# Nanobody replacements against ribosomal protein bS20

Y72 of the bacterial small ribosomal subunit protein bS20 is an aromatic residue in a mostly helical site rich in lysine and arginine. That site was the target for a 117-residue nanobody (VHH).

Target sequence: MPNLKSAERRMRKAEKRRRRNRHYKSTMKTFIKKVKNATTREEAEAALKKVYSILDKLVVKGIIHKNRAASYKSKLAQFVNSLPSSSTSQS

Starting nanobody: EVQLVESGGGLVQPGGSLTLSCAASGFTSDIFNAAWYRQAPGKKRELVAFIILEDITYYMKSVKGRFTISRDNAKNSVYLQMNSLRAEDTAVYYCAAEDDDDDPEYWGQGTLVTVSS

Here is the predicted structure of the unmutated complex.
Amino acid sequence: MPNLKSAERRMRKAEKRRRRNRHYKSTMKTFIKKVKNATTREEAEAALKKVYSILDKLVVKGIIHKNRAASYKSKLAQFVNSLPSSSTSQS
Amino acid sequence: EVQLVESGGGLVQPGGSLTLSCAASGFTSDIFNAAWYRQAPGKKRELVAFIILEDITYYMKSVKGRFTISRDNAKNSVYLQMNSLRAEDTAVYYCAAEDDDDDPEYWGQGTLVTVSS
């Protein structure tokens, strides 16, 4: 019966990790919605900075791969850069 | 088992329209994000459009105003409406998607779009 106990330990560990991952992903979604709902580009950029911090934390915790985090960062930056600019430069 | 199945590719004349579909099966929850990529022969794969959550959308510059990404959660499907097609849009188009609960991004096998007179 040693294999049965080992399987139970692996199942409990996987379930704990799944709950933790869901929590962090829910936090990420909240900040992504803040980027969408920003009323100015400056507000969107501030929210984006927070999303970057969350993505970095997810990579450190092993919840997402660094390449996935980089993809999200790039896509969200492209979204923010596509917003109407309030302009800090006229060049 | 998770599967993404693209459809809607084909041959179309310049100025024509196509609608690409990507049907997701085996997801345990709603699609969280999805994207369309394309790869022309001899070129690197490039991001065409993405949709995050329900309505955060992005389009690459050359397709903005011509392409529209959308999703239908009831059918677990993602769509790319392509209007005013140009020869430069000729490529294999790939759907990629992630569900709400799962970390891995899933990919379809691609559908060919050829824009030629």

All structures and binding outcomes here were computed, not measured. Numbering runs sequentially along each chain, not by an antibody scheme. Each variant was compared with the reference, meaning the best design up to that point. The first reference was the starting nanobody, which had no reliable predicted placement on the target.

## F to H at position 50, D to N at position 100

The variant with H50 in CDR2 and N100 in CDR3 scored below the reference. It made a ring more polar and removed a negative charge, but neither design docked convincingly, so contacts could not explain the drop.

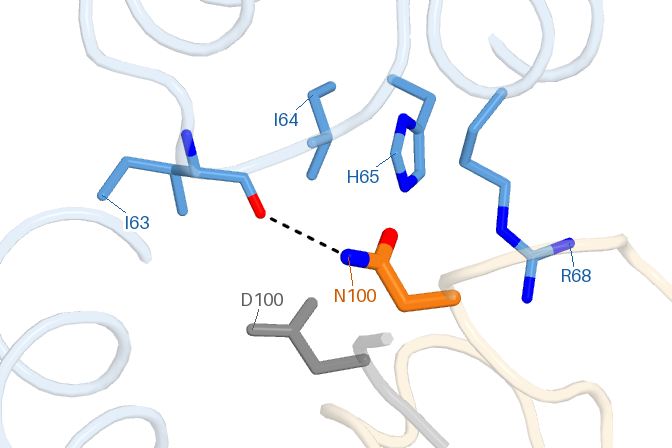
D to N at position 100 near target I63, I64, H65 and R68, with the old side chain gray, the new orange and target residues blue. Here and below, any dashes link polar atoms that lie close in one sampled model; a bond that most other predictions lack is treated as absent in the text.

## F to Y at position 50, T to I at position 57

These two CDR2 replacements were predicted to weaken binding. One added a hydroxyl to a ring and the other traded a hydroxyl for hydrocarbon. The binding mode remained uncertain, as did the cause.

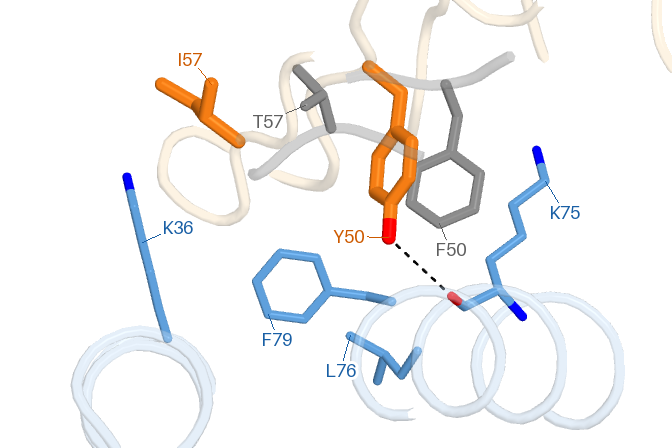
F to Y at position 50 and T to I at position 57, with target K36, K75, L76 and F79.

## F to S at position 50, E to Y at position 98

Pairing S50 with Y98 also scored below the start. CDR2 lost a ring, while CDR3 gained one in place of an acid. Losing negative charge may be unhelpful against so basic a target, though there was no dependable pose to support that reading.

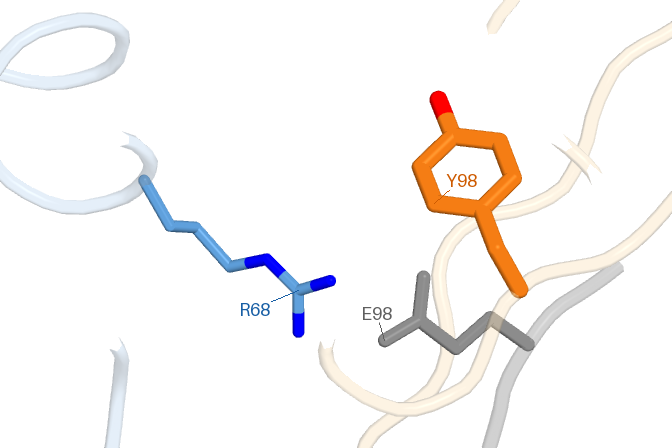
E to Y at position 98, beside target R68.

## N to L at position 33, F to Y at position 50

Predicted binding weakened with L33 in CDR1 and Y50 in CDR2. Leucine lacks asparagine's hydrogen-bonding amide, but with the nanobody still unplaced, no lost contact could be identified. The start remained the reference.

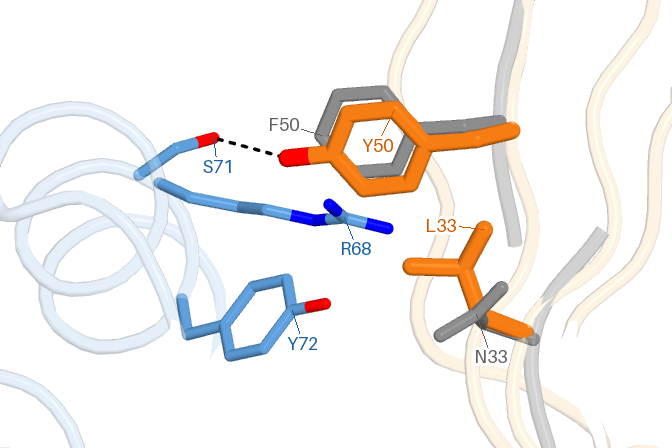
N to L at position 33 and F to Y at position 50, with target R68, S71 and Y72.

## D to Y at position 55, D to N at position 103

This variant scored far above the start and became the reference. A credible pose appeared, in which Y55 in CDR2 lay against target K33 and K36, while N103 in CDR3 only grazed target R68. A ring can rest on the hydrocarbon stems of lysines, which may have helped, but the two replacements came together and neither could be credited alone.

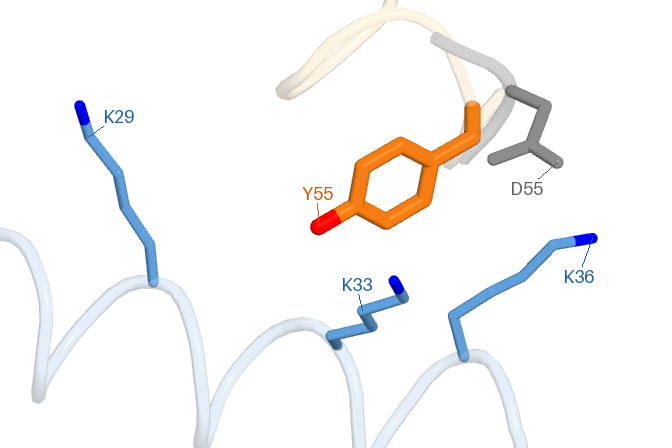
D to Y at position 55, with target K29, K33 and K36.

## F to V at position 50, Y to V at position 55

Valine at both CDR2 positions was predicted to weaken binding greatly. In the reference, F50 had leaned on target K75, and Y55 on target K33 and K36. The variant had no trustworthy pose, perhaps because short, branched side chains could not cover what the rings had.

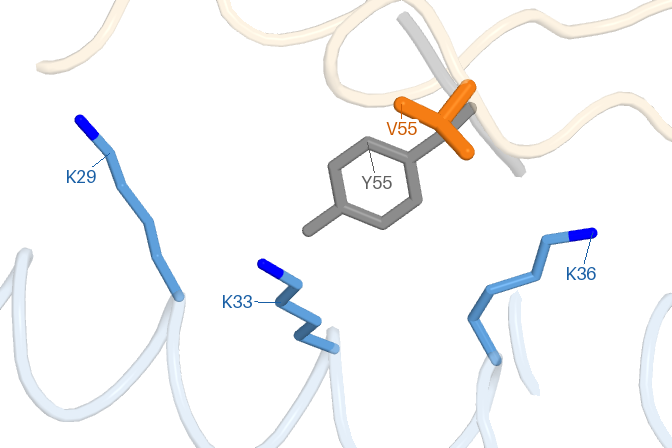
Y to V at position 55, overlaid near target K29, K33 and K36.

## F to Y at position 32, T to M at position 57

Together, Y32 and M57 were predicted to strengthen binding, and both were carried forward. In CDR1, Y32 kept the packing that F32 had made on target K29 and added a hydrogen bond to it, a plausible source of the gain. CDR2 position 57 only brushed target F79 before and after. The improvement came despite D102 losing its salt bridge to target R68.

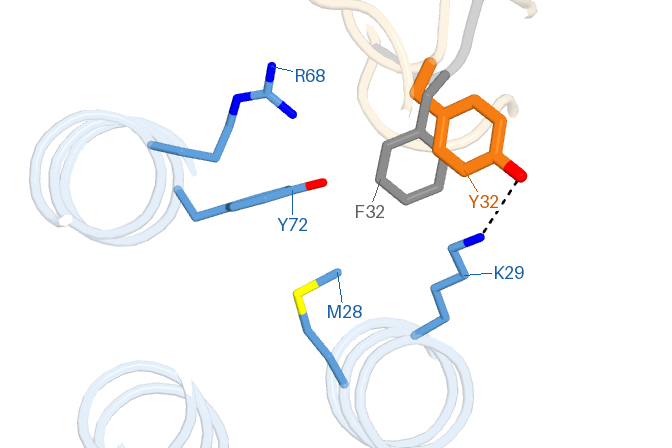
F to Y at position 32, with target M28, K29, R68 and Y72.

## F to I at position 50, D to E at position 99

The I50 and E99 variant fell far below the reference. F50 had contacted target K75, while D99 in CDR3 had held target R68 through a salt bridge and a backbone hydrogen bond. Afterwards the complex could not be modelled confidently. Hydrophobicity and charge were preserved, so shape or reach probably mattered at one or both positions.

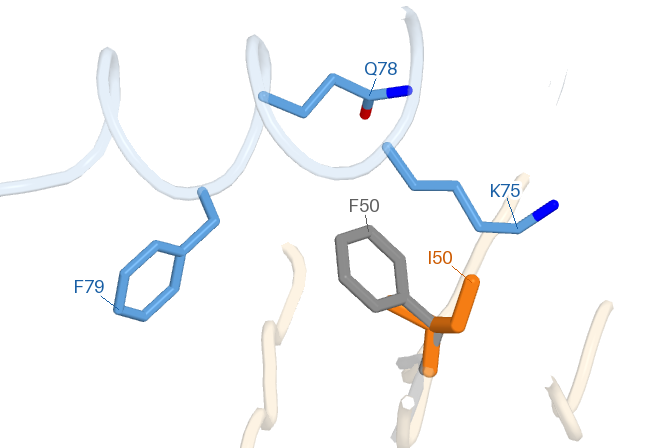
F to I at position 50, overlaid near target K75, Q78 and F79.

## Y to D at position 55, D to W at position 100

Much weaker binding was predicted for D55 with W100. Y55 had packed on target K33 and K36 and hydrogen-bonded to the backbone of target K29; D55 instead made a salt bridge and a backbone hydrogen bond with target K36. In CDR3, W100 exchanged a backbone hydrogen bond to target K25 for packing on target K25 and M28. Binder Y32 and I56 also changed partners, so the cost may have been spread across the interface.

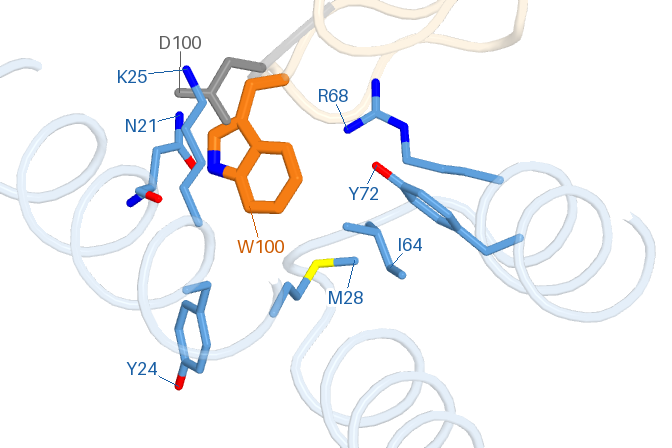
D to W at position 100, with target residues including Y24, K25 and M28.

## Y to D at position 55, Y to F at position 58

Combining D55 with F58 scored above the reference and replaced it. The pose shifted: Y58 in CDR2 had touched target Q78 and S82, whereas F58 sat among target I32, K36, L76 and F79. D55 gave up the tyrosine's contacts for a salt bridge to target K29.

Binder L47 gained packing on target K75 and Q78, and binder I52 on target I32, while binder Y32 and I56 lost some. Removing the hydroxyl plausibly let ring 58 enter a largely hydrophobic patch, although that replacement was not tested alone.

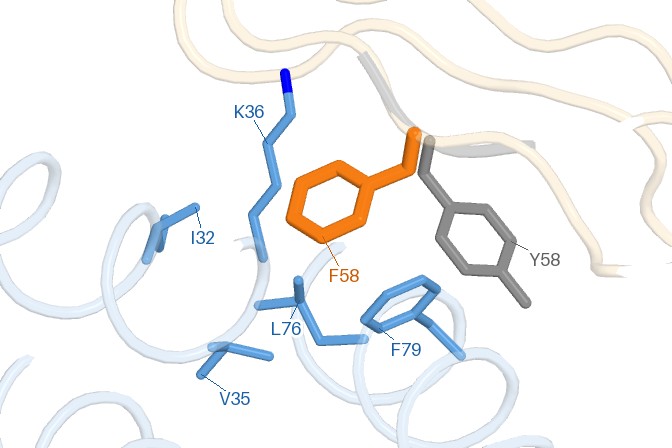
Y to F at position 58, with target I32, V35, K36, L76 and F79.

## E to D at position 54, M to T at position 57

These CDR2 replacements left predicted binding about unchanged and were not kept. The shorter D54 lost the salt bridge from E54 to target K25, suggesting that it contributed little. T57 retained the hydrogen bond from M57 to target K36, which used the binder's backbone and so needed no particular side chain.

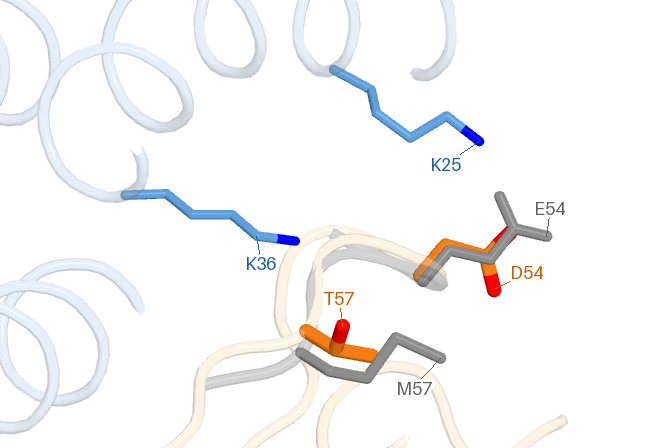
E to D at position 54 and M to T at position 57, with target K25 and K36.

## N to D at position 33, F to Y at position 50

With D33 and Y50, the design scored far below the reference. Like N33, D33 packed against and hydrogen-bonded to target Y72. Y50 stayed on target K75 and bonded to its backbone, but lacked the contact F50 had made with target F79. In CDR3, E98 lost packing on target R68, D99 its salt bridge there, and D102 its contact with target I64. One new hydrogen bond apparently did not repay those losses.

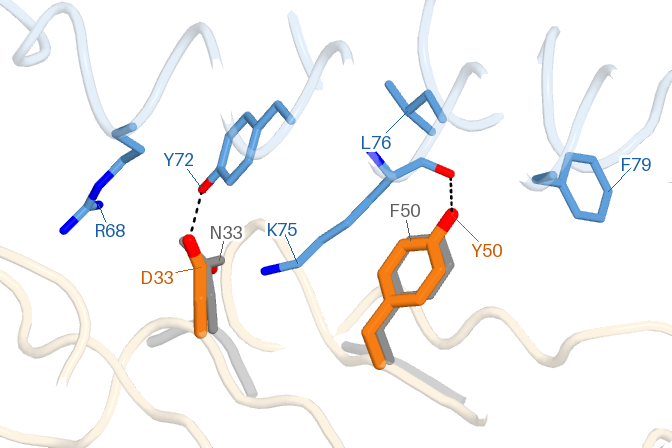
N to D at position 33 and F to Y at position 50, with target R68, Y72, K75 and F79.

## F to Y at position 58, D to K at position 102

This pair was predicted to weaken binding sharply. The pose moved, and Y58 touched target Q78 and F79, leaving target I32, K36 and L76. In CDR3, D102 had packed on target I64 and H65, bonded to the latter's backbone and formed a salt bridge with target R68; K102 kept only the H65 packing. Both the restored hydroxyl and a positive charge near arginine may have hurt, despite a new salt bridge from E98 to target K75.

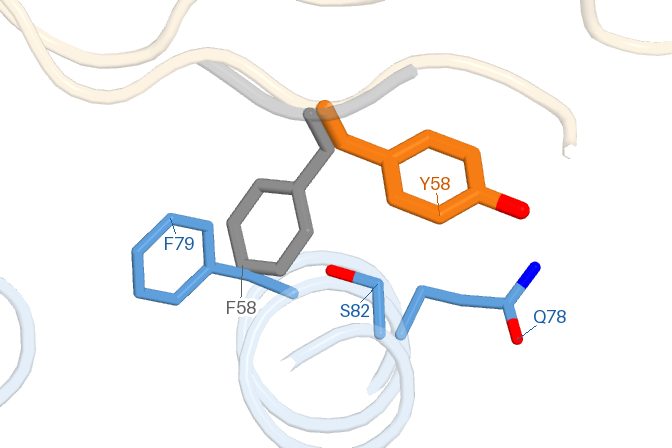
F to Y at position 58, with target Q78, F79 and S82.

## F to W at position 50, I to V at position 52

W50 with V52 scored below the reference. The larger ring kept target K75 but switched from target F79 to L76. The smaller V52, also in CDR2, held target I32 and Y72 but no longer reached L76. Binder M60 lost target F79 too, so poorer coverage of that ring may have outweighed a new salt bridge from D100 to target K25.

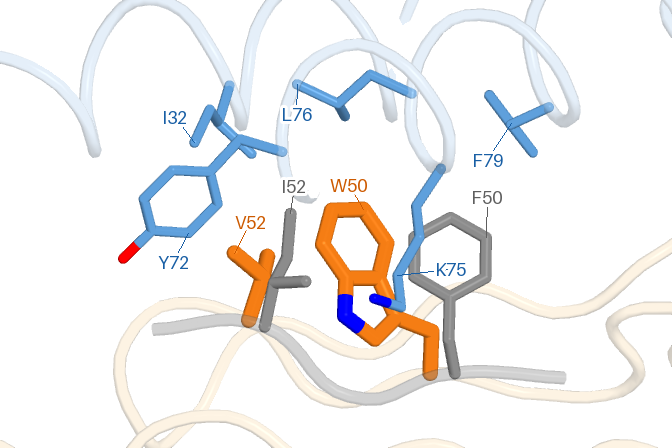
F to W at position 50 and I to V at position 52, with target I32, Y72, K75, L76 and F79.

## F to Q at position 50, D to F at position 102

Predicted binding dropped steeply with Q50 and F102, and no reliable pose remained. The variant gave up both the ring that had rested on target K75 and F79 and an acid paired with target R68. Either loss could have been responsible.

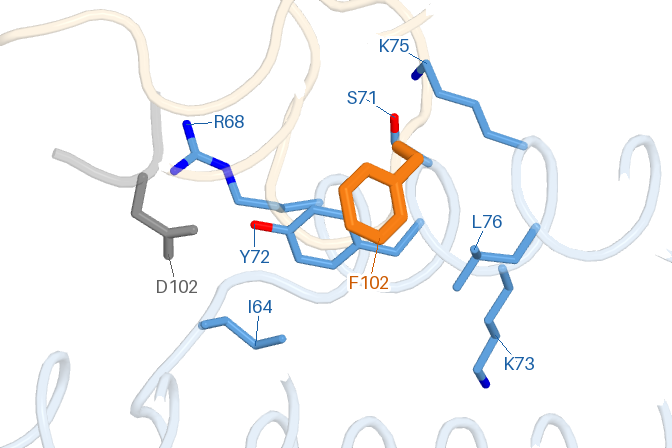
D to F at position 102, overlaid near target residues including I64, R68 and Y72.

## F to W at position 50, E to Y at position 98

The W50 and Y98 variant scored far below the reference. W50 kept both partners of F50 and added target L76. Y98 traded the glutamate's packing and salt bridge on target R68 for packing on target S71 and a hydrogen bond to the backbone of target N67. D99 also lost its bridge to target R68, and D102 loosened from target I64 and H65, pointing to CDR3 disruption as a likely cause.

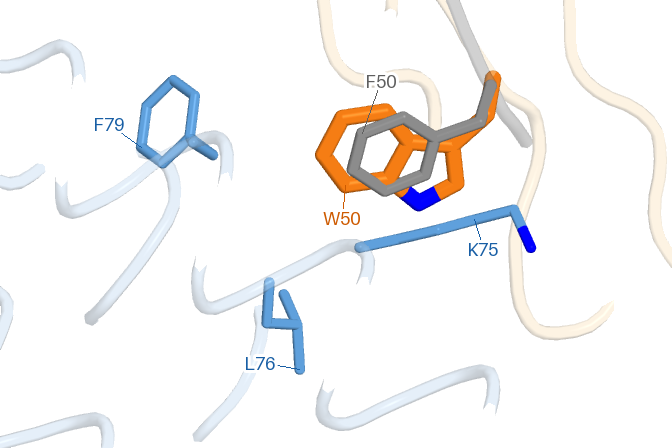
F to W at position 50, with target K75, L76 and F79.

## N to D at position 33, E to D at position 98

Aspartate at both positions scored about level with the reference, which stayed in place. D98 kept the salt bridge to target R68 without the packing. D33 held target Y72 as before and added its own bridge to target R68, possibly offsetting the one D99 lost and the reduced contacts of D102. Since D33 was tolerated here, Y50 looked the likelier culprit in their earlier pairing.

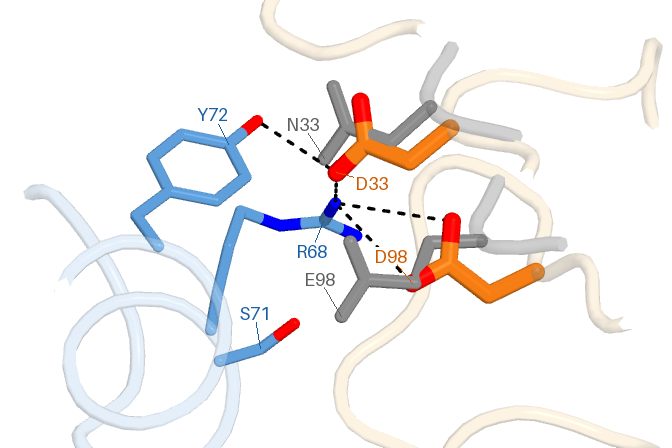
N to D at position 33 and E to D at position 98, with target R68, S71 and Y72.

## F to E at position 58, E to D at position 105

E58 with D105 was predicted to weaken binding severely, and the nanobody's placement became uncertain. A carboxylate would be costly to bury where F58 had met target I32, L76 and F79. Shortening E105 in CDR3 may also have compromised its salt bridge to target K75.

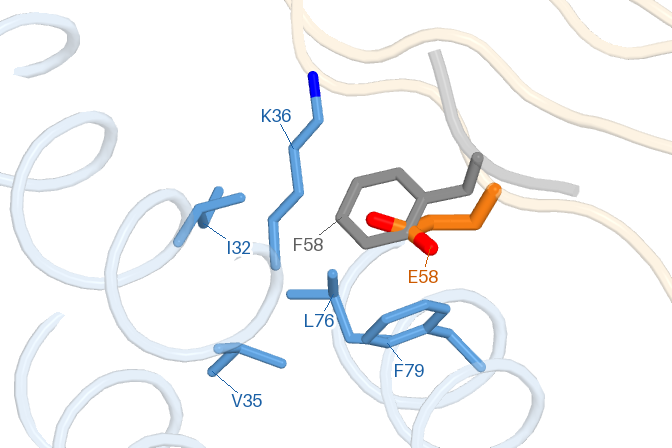
F to E at position 58, with target I32, V35, K36, L76 and F79.

## N to L at position 33, I to A at position 56

The combination of L33 and A56 scored far below the reference. L33 packed on target S71, Y72 and K75 but lost the asparagine's hydrogen bond to Y72. In CDR2, I56 had lain across target K29, I32 and K33, whereas A56 made no consistent contact. CDR3 also lost contacts with target R68 and I64, so several losses probably added up.

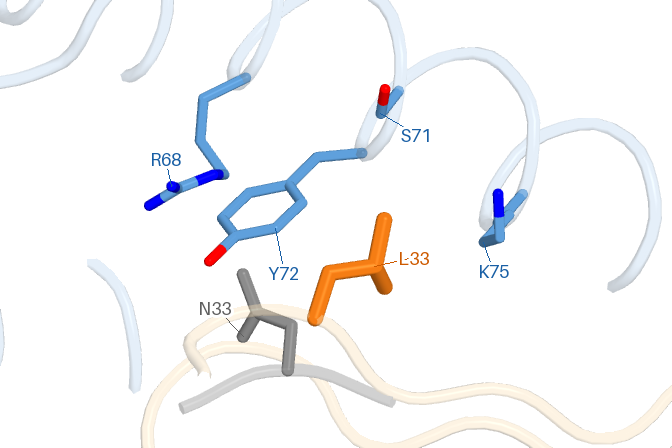
N to L at position 33, with target R68, S71, Y72 and K75.

## The final design and what the target wants

The best design came from the variant with Y to D at position 55 and Y to F at position 58. It scored far above the start and had a confidently predicted interface. It differed from the start by Y32, M57, F58 and N103, since position 55 had returned to aspartate.

Final nanobody: EVQLVESGGGLVQPGGSLTLSCAASGFTSDIYNAAWYRQAPGKKRELVAFIILEDIMFYMKSVKGRFTISRDNAKNSVYLQMNSLRAEDTAVYYCAAEDDDDNPEYWGQGTLVTVSS

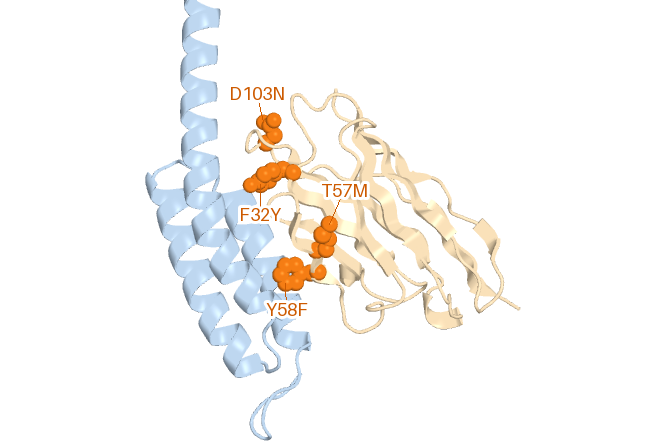
The whole final complex, with the target pale blue, the binder pale orange and side chains that differ from the start as orange spheres.

The predictions favored a hydrophobic CDR2 over target I32, Y72, L76 and F79 and the nearby lysine stems. That meant phenylalanine at binder positions 50 and 58 and bulky aliphatic residues at 52, 53 and 56, supported by framework L47 and M60. At binder position 33, they favored a small polar side chain able to hydrogen-bond to target Y72.

They also favored an acidic CDR3, with E98, D99 and D102 gathered on target R68, D101 paired with target R17, and E105 with target K75. Binder positions 54 and 57 appeared more forgiving, and aspartate could serve at 98 alongside D33.

The changes to avoid, by these predictions, were a hydroxyl or charge at 58, smaller side chains at 52 or 56, and loss of the acid at 98 or 102. Every variant that replaced F50 also scored lower. Because all replacements came in pairs, these preferences for single positions remain inferences.